The target is a DUF3298 domain-containing protein from Mycobacteriaceae.

Target sequence: MSDGELPGGYRSGVTRIGAGGVAGRIVLLWYGKGAAHPNRSLGTVVIATRTATPVTVDDLYRDRSAALDRLRSLLPELDTTKRVYAADLTGTHFADAWLPTSAGLEVYVPVAHVAGDYAPVVVPWARIAAQLRPGMLERLRAD

Starting minibinder: FNIFKYLRGIYRSLVNTVERLKKIVAKEFGEEGEETDEFEKLMMEKVRARVKEVYDVNKDNDPNAEDFDTIYAKLQQ

All structures and binding outcomes here are computed predictions; none comes from an experiment.

## Design 1: Phe39 to Trp

Binder Phe39, on helix 2, rests against target Val14, Val22 and Ile47. As a result of the edit to Trp, much of the predicted affinity is lost. No reliable bound arrangement emerges, perhaps because the larger ring cannot fit this hydrophobic patch. The starting design remains the incumbent, the best so far.

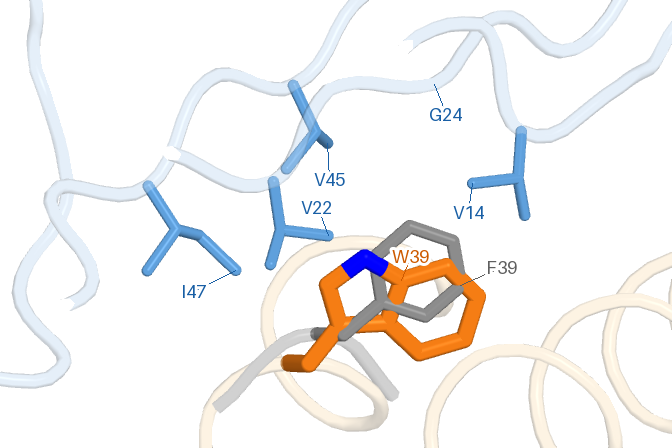
Binder Phe39 (gray) to Trp (orange), overlaid on the earlier pose, with target Val14, Val22, Val45 and Ile47 in blue. Only one of the repeated predictions is pictured each time, with dashes for its possible hydrogen bonds; the discussion ignores those that don't recur across predictions.

## Design 2: Val25 to Leu, Glu34 to Trp

Binder Val25, on helix 1, touches target Val14, Ile17 and Val22; binder Glu34, on helix 2, grazes target Ala52. Predicted effect of this pair on binding: a large impairment. Leu25 keeps the same partners and Trp34 meets target Thr49 and Ala52, but binder Leu21 and Phe29 lose target Val14 and Thr49, respectively. Added bulk at either position may displace these neighbors.

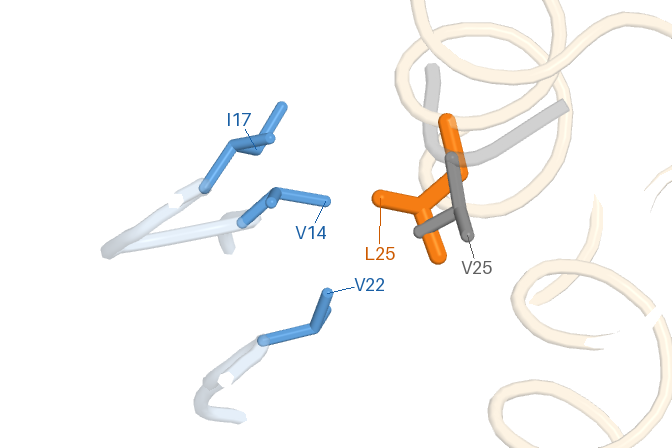
Val25 to Leu, with target Val14, Ile17 and Val22.

## Design 3: Phe29 to Gly, Glu53 to Trp

Binder Phe29, on helix 1, covers target Ile17, Val22 and Thr49, while binder Glu53, on helix 2, hydrogen-bonds to target Ser41. My read on the prediction: probably a large loss in affinity. The binder's placement becomes uncertain. Removing the aromatic cover or replacing the polar partner could each be responsible.

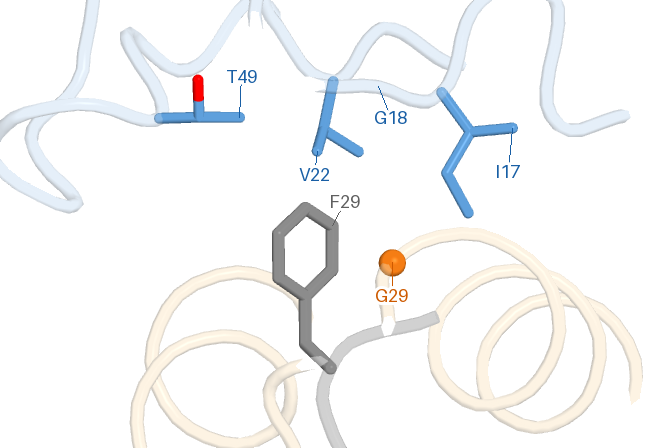
Phe29 to Gly, overlaid on the earlier pose, with target Ile17, Val22 and Thr49.

## Design 4: Arg50 to Trp

Binder Arg50, on helix 2, lies against target Ser41 and Leu42 and hydrogen-bonds to the latter's backbone. Following this edit, the binder is expected to bind far less tightly. No convincing complex is predicted. A rigid indole probably cannot reproduce arginine's long reach to the backbone.

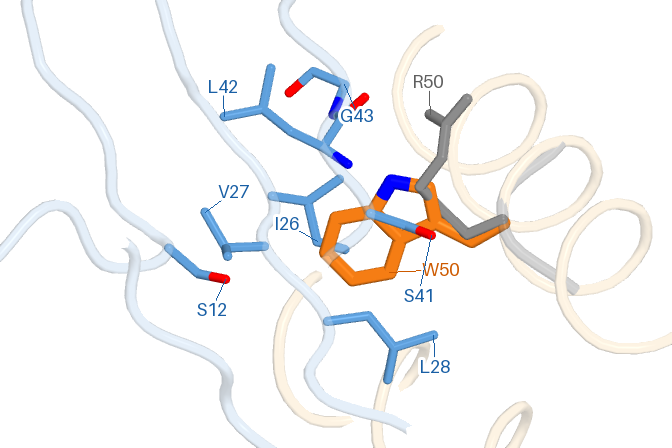
Arg50 to Trp, overlaid on the earlier pose, with target Ile26, Leu28, Ser41 and Leu42.

## Design 5: Ser13 to Gly, Leu42 to Lys

Binder Ser13, on helix 1, hydrogen-bonds to target Ser2; binder Leu42, on helix 2, sits among target Val45, Ile47 and Pro54. As a result of these edits, modelled affinity falls sharply. There is no dependable pose to inspect. Lysine may bury a charge among nonpolar groups and glycine may loosen the helix, but their effects cannot be separated.

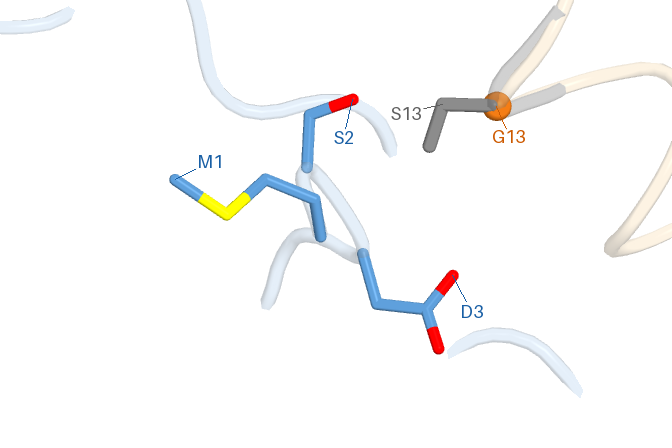
Ser13 to Gly, overlaid on the earlier pose, with target Met1, Ser2 and Asp3.

## Design 6: Arg50 to Met, Asn58 to Leu

On helix 2, binder Arg50 and Asn58 hydrogen-bond to the target backbone at Leu42 and Lys33, respectively. Computed effect on binding: probably a severe impairment. The binder adopts a different pose, with Met50 on target Gly13, Val14 and Gly24, and Leu58 on target Ile17. Neither side chain can supply the old hydrogen bonds, which may have held the helix in register.

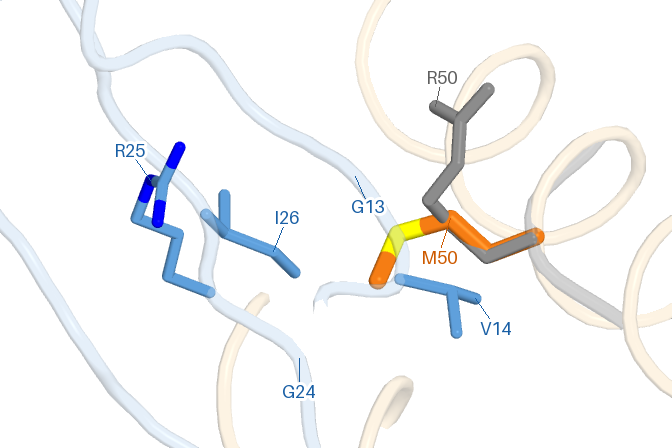
Arg50 to Met, with the old binder overlaid on the new pose beside target Gly13, Val14 and Gly24.

## Design 7: Asn58 to Met

Besides bonding to target Lys33, binder Asn58 touches target Gly32. My read on this edit alone: a steep drop in predicted affinity. Met58 touches both residues without the hydrogen bond, and binder Val25 and Met43 lose some packing. This target loop appears to need a polar partner.

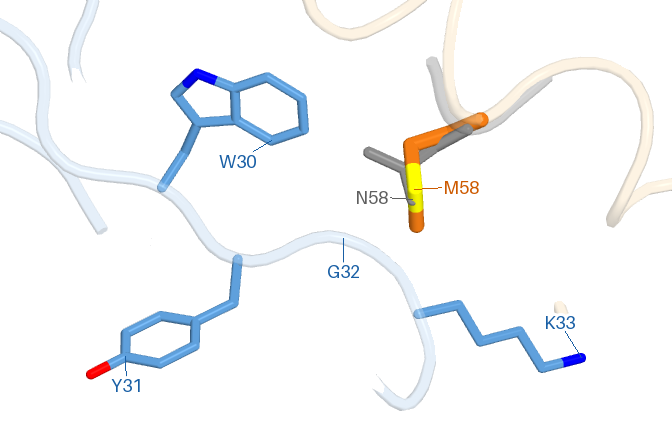
Asn58 to Met, with target Trp30, Tyr31, Gly32 and Lys33.

## Design 8: Glu38 to Met

Binder Glu38, on helix 2, leans on target Ile47 and Ala52. Following the edit, the binder is predicted to bind more tightly. Met38 contacts target Ile47 and Pro54, and binder Phe39 gains target Val45. A flexible nonpolar chain likely suits this hydrophobic surface better than a carboxylate. This design becomes the incumbent.

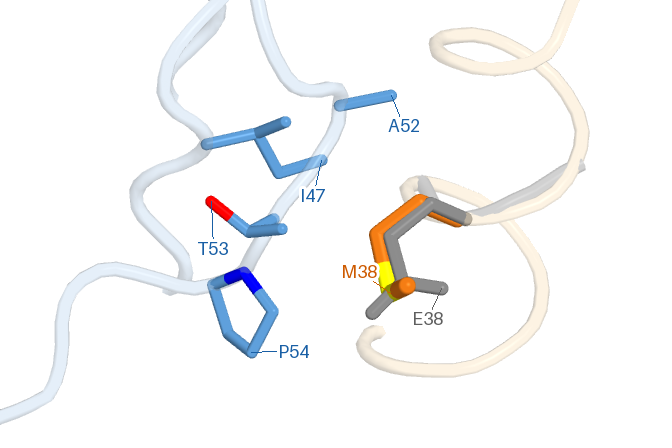
Glu38 to Met, with target Ile47, Ala52 and Pro54.

## Design 9: Glu34 to Pro

Binder Glu34, early in helix 2, only brushes target Ala52. As a result of the edit, predicted affinity is gained. Pro34 settles against that alanine. Proline is often tolerated at a helix start and may stiffen this one while adding nonpolar contact. It joins Met38 in the incumbent.

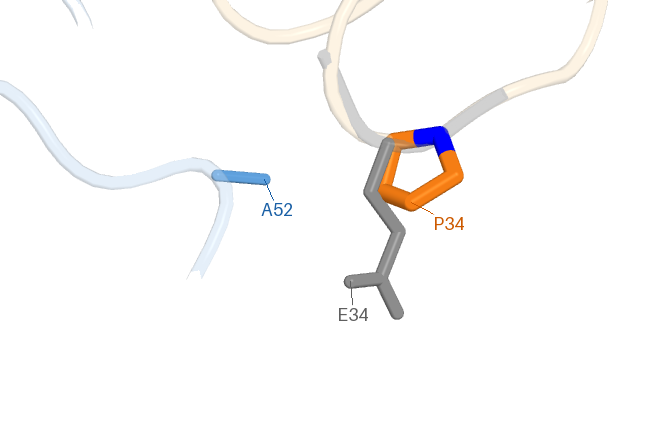
Glu34 to Pro, with target Ala52.

## Design 10: Phe39 to Met, Leu42 to Tyr

Binder Phe39 now touches target Val14, Val22, Val45 and Ile47; binder Leu42 touches target Val45, Ile47 and Pro54. Expected effect on binding: a major impairment. Tyr42 keeps leucine's partners, but Met39 retains only target Val22. Binder Lys46 gains target Ile26 as binder Leu14 and Thr17 lose it, and binder Pro34 leaves target Ala52. Either the missing phenyl ring or the bulkier tyrosine could upset the fit.

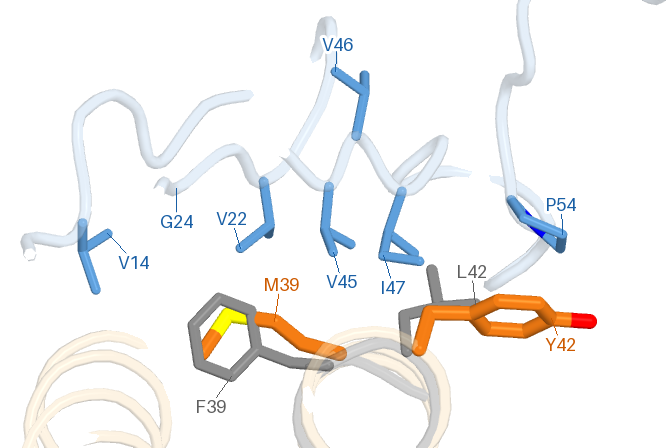
Phe39 to Met and Leu42 to Tyr, with target Val14, Val22, Val45, Ile47 and Pro54.

## Design 11: Ile24 to Glu

Binder Ile24, on helix 1, contacts target Val14. My read on the model: probably a loss in affinity. Glu24 still reaches that valine, but binder Thr17 loses target Ile26, and binder Met43 loses target Gly24 and Arg25. A charge is likely a poor neighbor for this nonpolar spot.

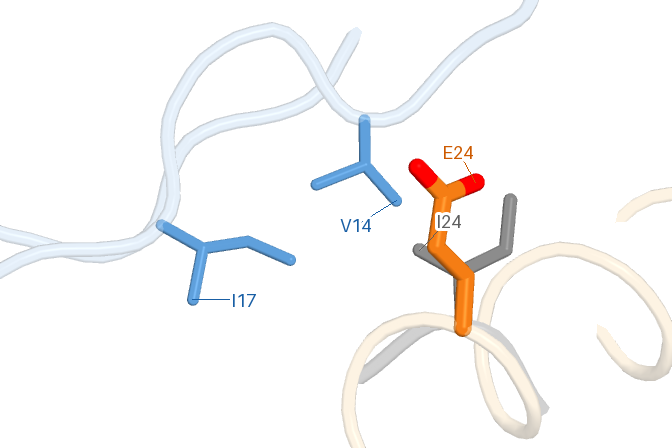
Ile24 to Glu, with target Val14 and Ile17.

## Design 12: Val54 to Trp

Binder Val54, on helix 2, sits against target Trp30. Following the edit, binding is computed to be less tight. Trp54 keeps that contact and adds a hydrogen bond to the backbone of target Tyr31. The contacts do not explain the decline, though accommodating the large ring may carry a cost.

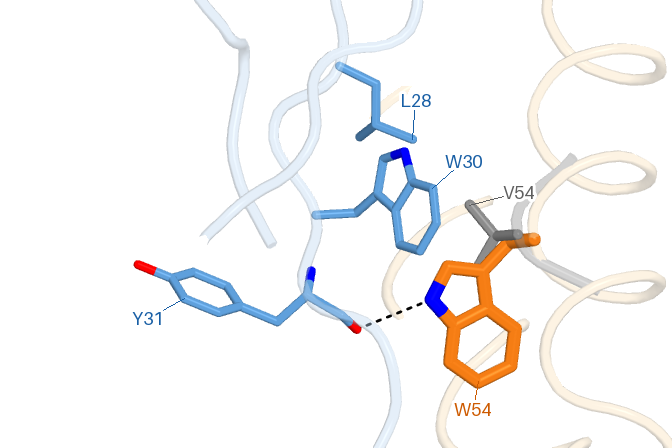
Val54 to Trp, with target Leu28, Trp30 and Tyr31.

## Design 13: Leu21 to Asn

Binder Leu21, on helix 1, lies along target Ser12, Gly13 and Val14. As a result of the edit, predicted affinity is neither clearly gained nor lost. Asn21 hydrogen-bonds to the backbone of target Val14, while binder Ile24 loses that residue and other contacts shift. New polar bonding may offset lost packing. The incumbent keeps Leu21.

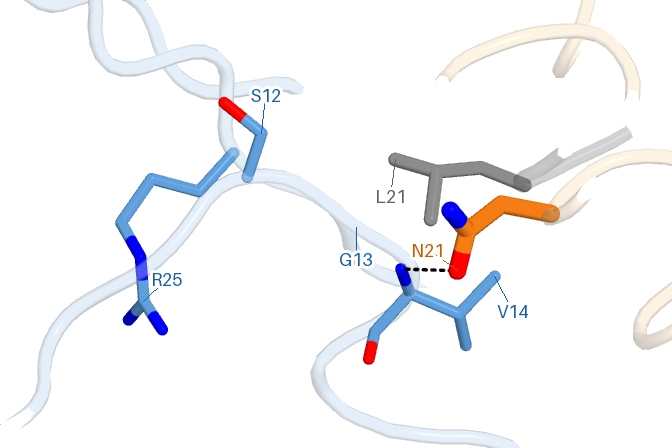
Leu21 to Asn, with target Ser12, Gly13 and Val14.

## Design 14: Val47 to Met

Binder Val47, on helix 2, has only glancing contact with target Ile26. Predicted effect on binding: a probable wash. Met47 is just as marginal, suggesting that this position contributes little, although binder Thr17 and Met43 shed some contacts. The edit is not carried forward.

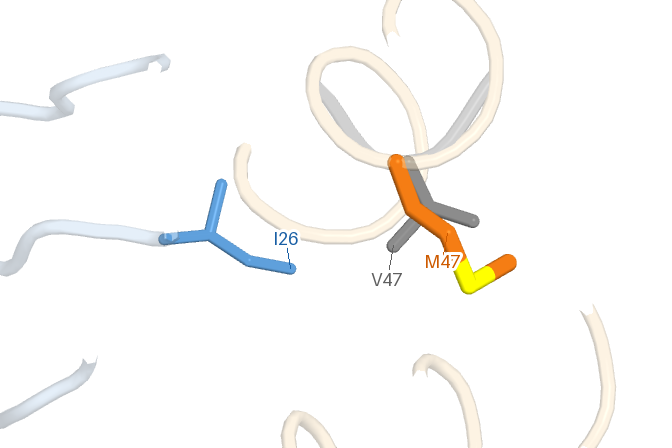
Val47 to Met, with target Ile26.

## Design 15: Glu35 to Gln, Lys46 to Gln

On helix 2, binder Glu35 skims target Ile47, Thr49 and Ala52, and binder Lys46 contacts target Gly43 and Val45. My read on this pair: probably a gain in modelled affinity. Gln35 hydrogen-bonds to the backbone of target Thr49 and rests on target Ala52. Gln46 keeps only target Gly43, and binder Phe39 loses target Val22. The amide at binder position 35 may help because it can donate a hydrogen bond, but neither edit is tested alone. Both enter the incumbent.

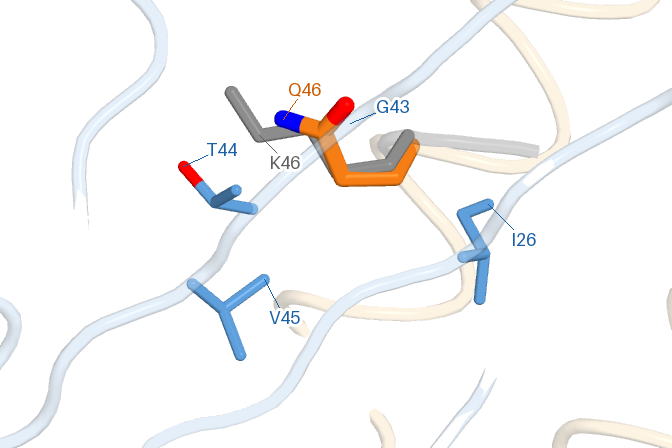
Lys46 to Gln, with target Ile26, Gly43 and Val45.

## Design 16: Ile24 to Tyr

In the incumbent, Ile24 still touches target Val14. Following the edit, the binder is expected to bind about as tightly as before. Tyr24 preserves the contact, and its ring presumably offers nonpolar surface that glutamate lacks. Ile24 stays.

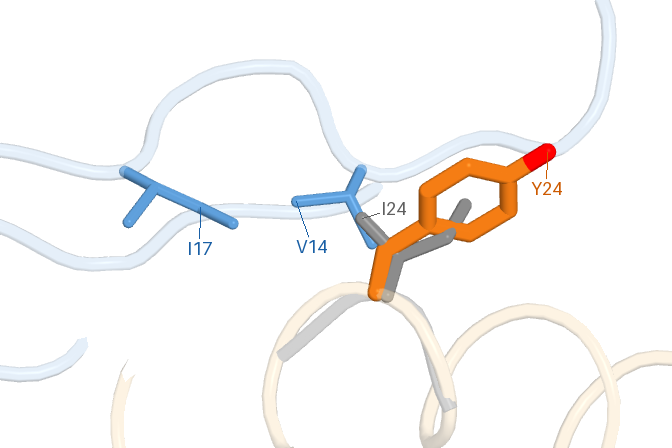
Ile24 to Tyr, with target Val14 and Ile17.

## Design 17: Phe39 to Gly, Asn58 to Gly

Binder Phe39 contacts target Val14, Val45 and Ile47, and binder Asn58 bonds to the backbone of target Lys33. As a result of these edits, a great deal of predicted affinity is lost. Gly39 scarcely reaches target Ile47, Gly58 has no consistent partner, and binder Val25 and Met43 lose packing. Stripping both side chains probably removes anchors and may also destabilize helix 2.

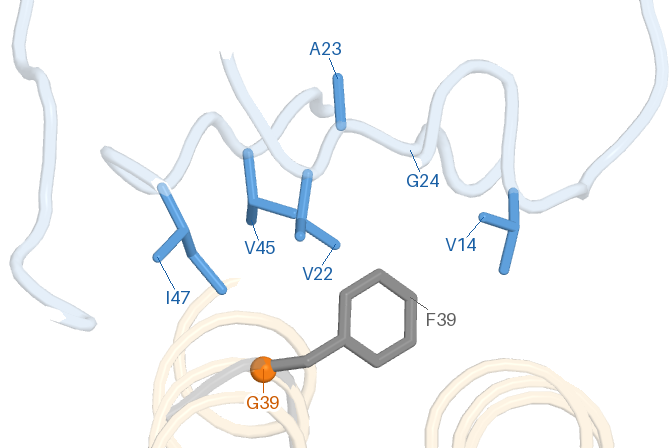
Phe39 to Gly, with target Val14, Val22, Val45 and Ile47.

## The final incumbent

Design 15 is the best overall, carrying Glu34 to Pro, Glu35 to Gln, Glu38 to Met and Lys46 to Gln. It is predicted to bind far better than the start, with a confidently modelled interface.

Final sequence: FNIFKYLRGIYRSLVNTVERLKKIVAKEFGEEGPQTDMFEKLMMEQVRARVKEVYDVNKDNDPNAEDFDTIYAKLQQ

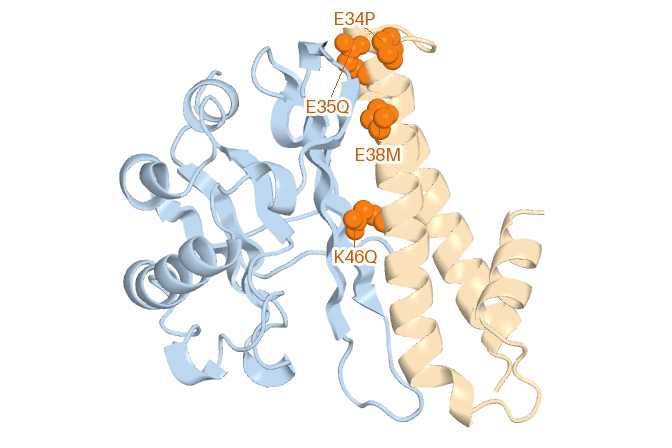
The final complex, with the target pale blue, the binder pale orange and side chains that differ from the start as orange spheres.

## What this target wants

The predictions favor well-fitted nonpolar side chains over the target's hydrophobic strands. Binder Val25 and Phe29 cover the patch around target Val14, Ile17 and Val22, while binder Met38, Phe39, Leu42 and Met43 cover target Ile26, Val45, Ile47 and Pro54. Every design that replaces Phe39 fares much worse, though only Trp is tested alone. There is more freedom at binder positions 21 (Leu or Asn), 24 (Ile or Tyr) and 47 (Val or Met).

Around this core, the predictions favor polar side chains that reach the target backbone: binder Arg50, Asn58 and possibly Gln35, which is tested only alongside Gln46. Proline suits binder position 34.

They disfavor charge against the nonpolar surface, as with Glu at binder positions 24 and 38, along with Trp at binder positions 39, 50 and 54. They also argue against replacing the polar anchors with hydrophobic residues, and every design that puts glycine at a contact position fares poorly.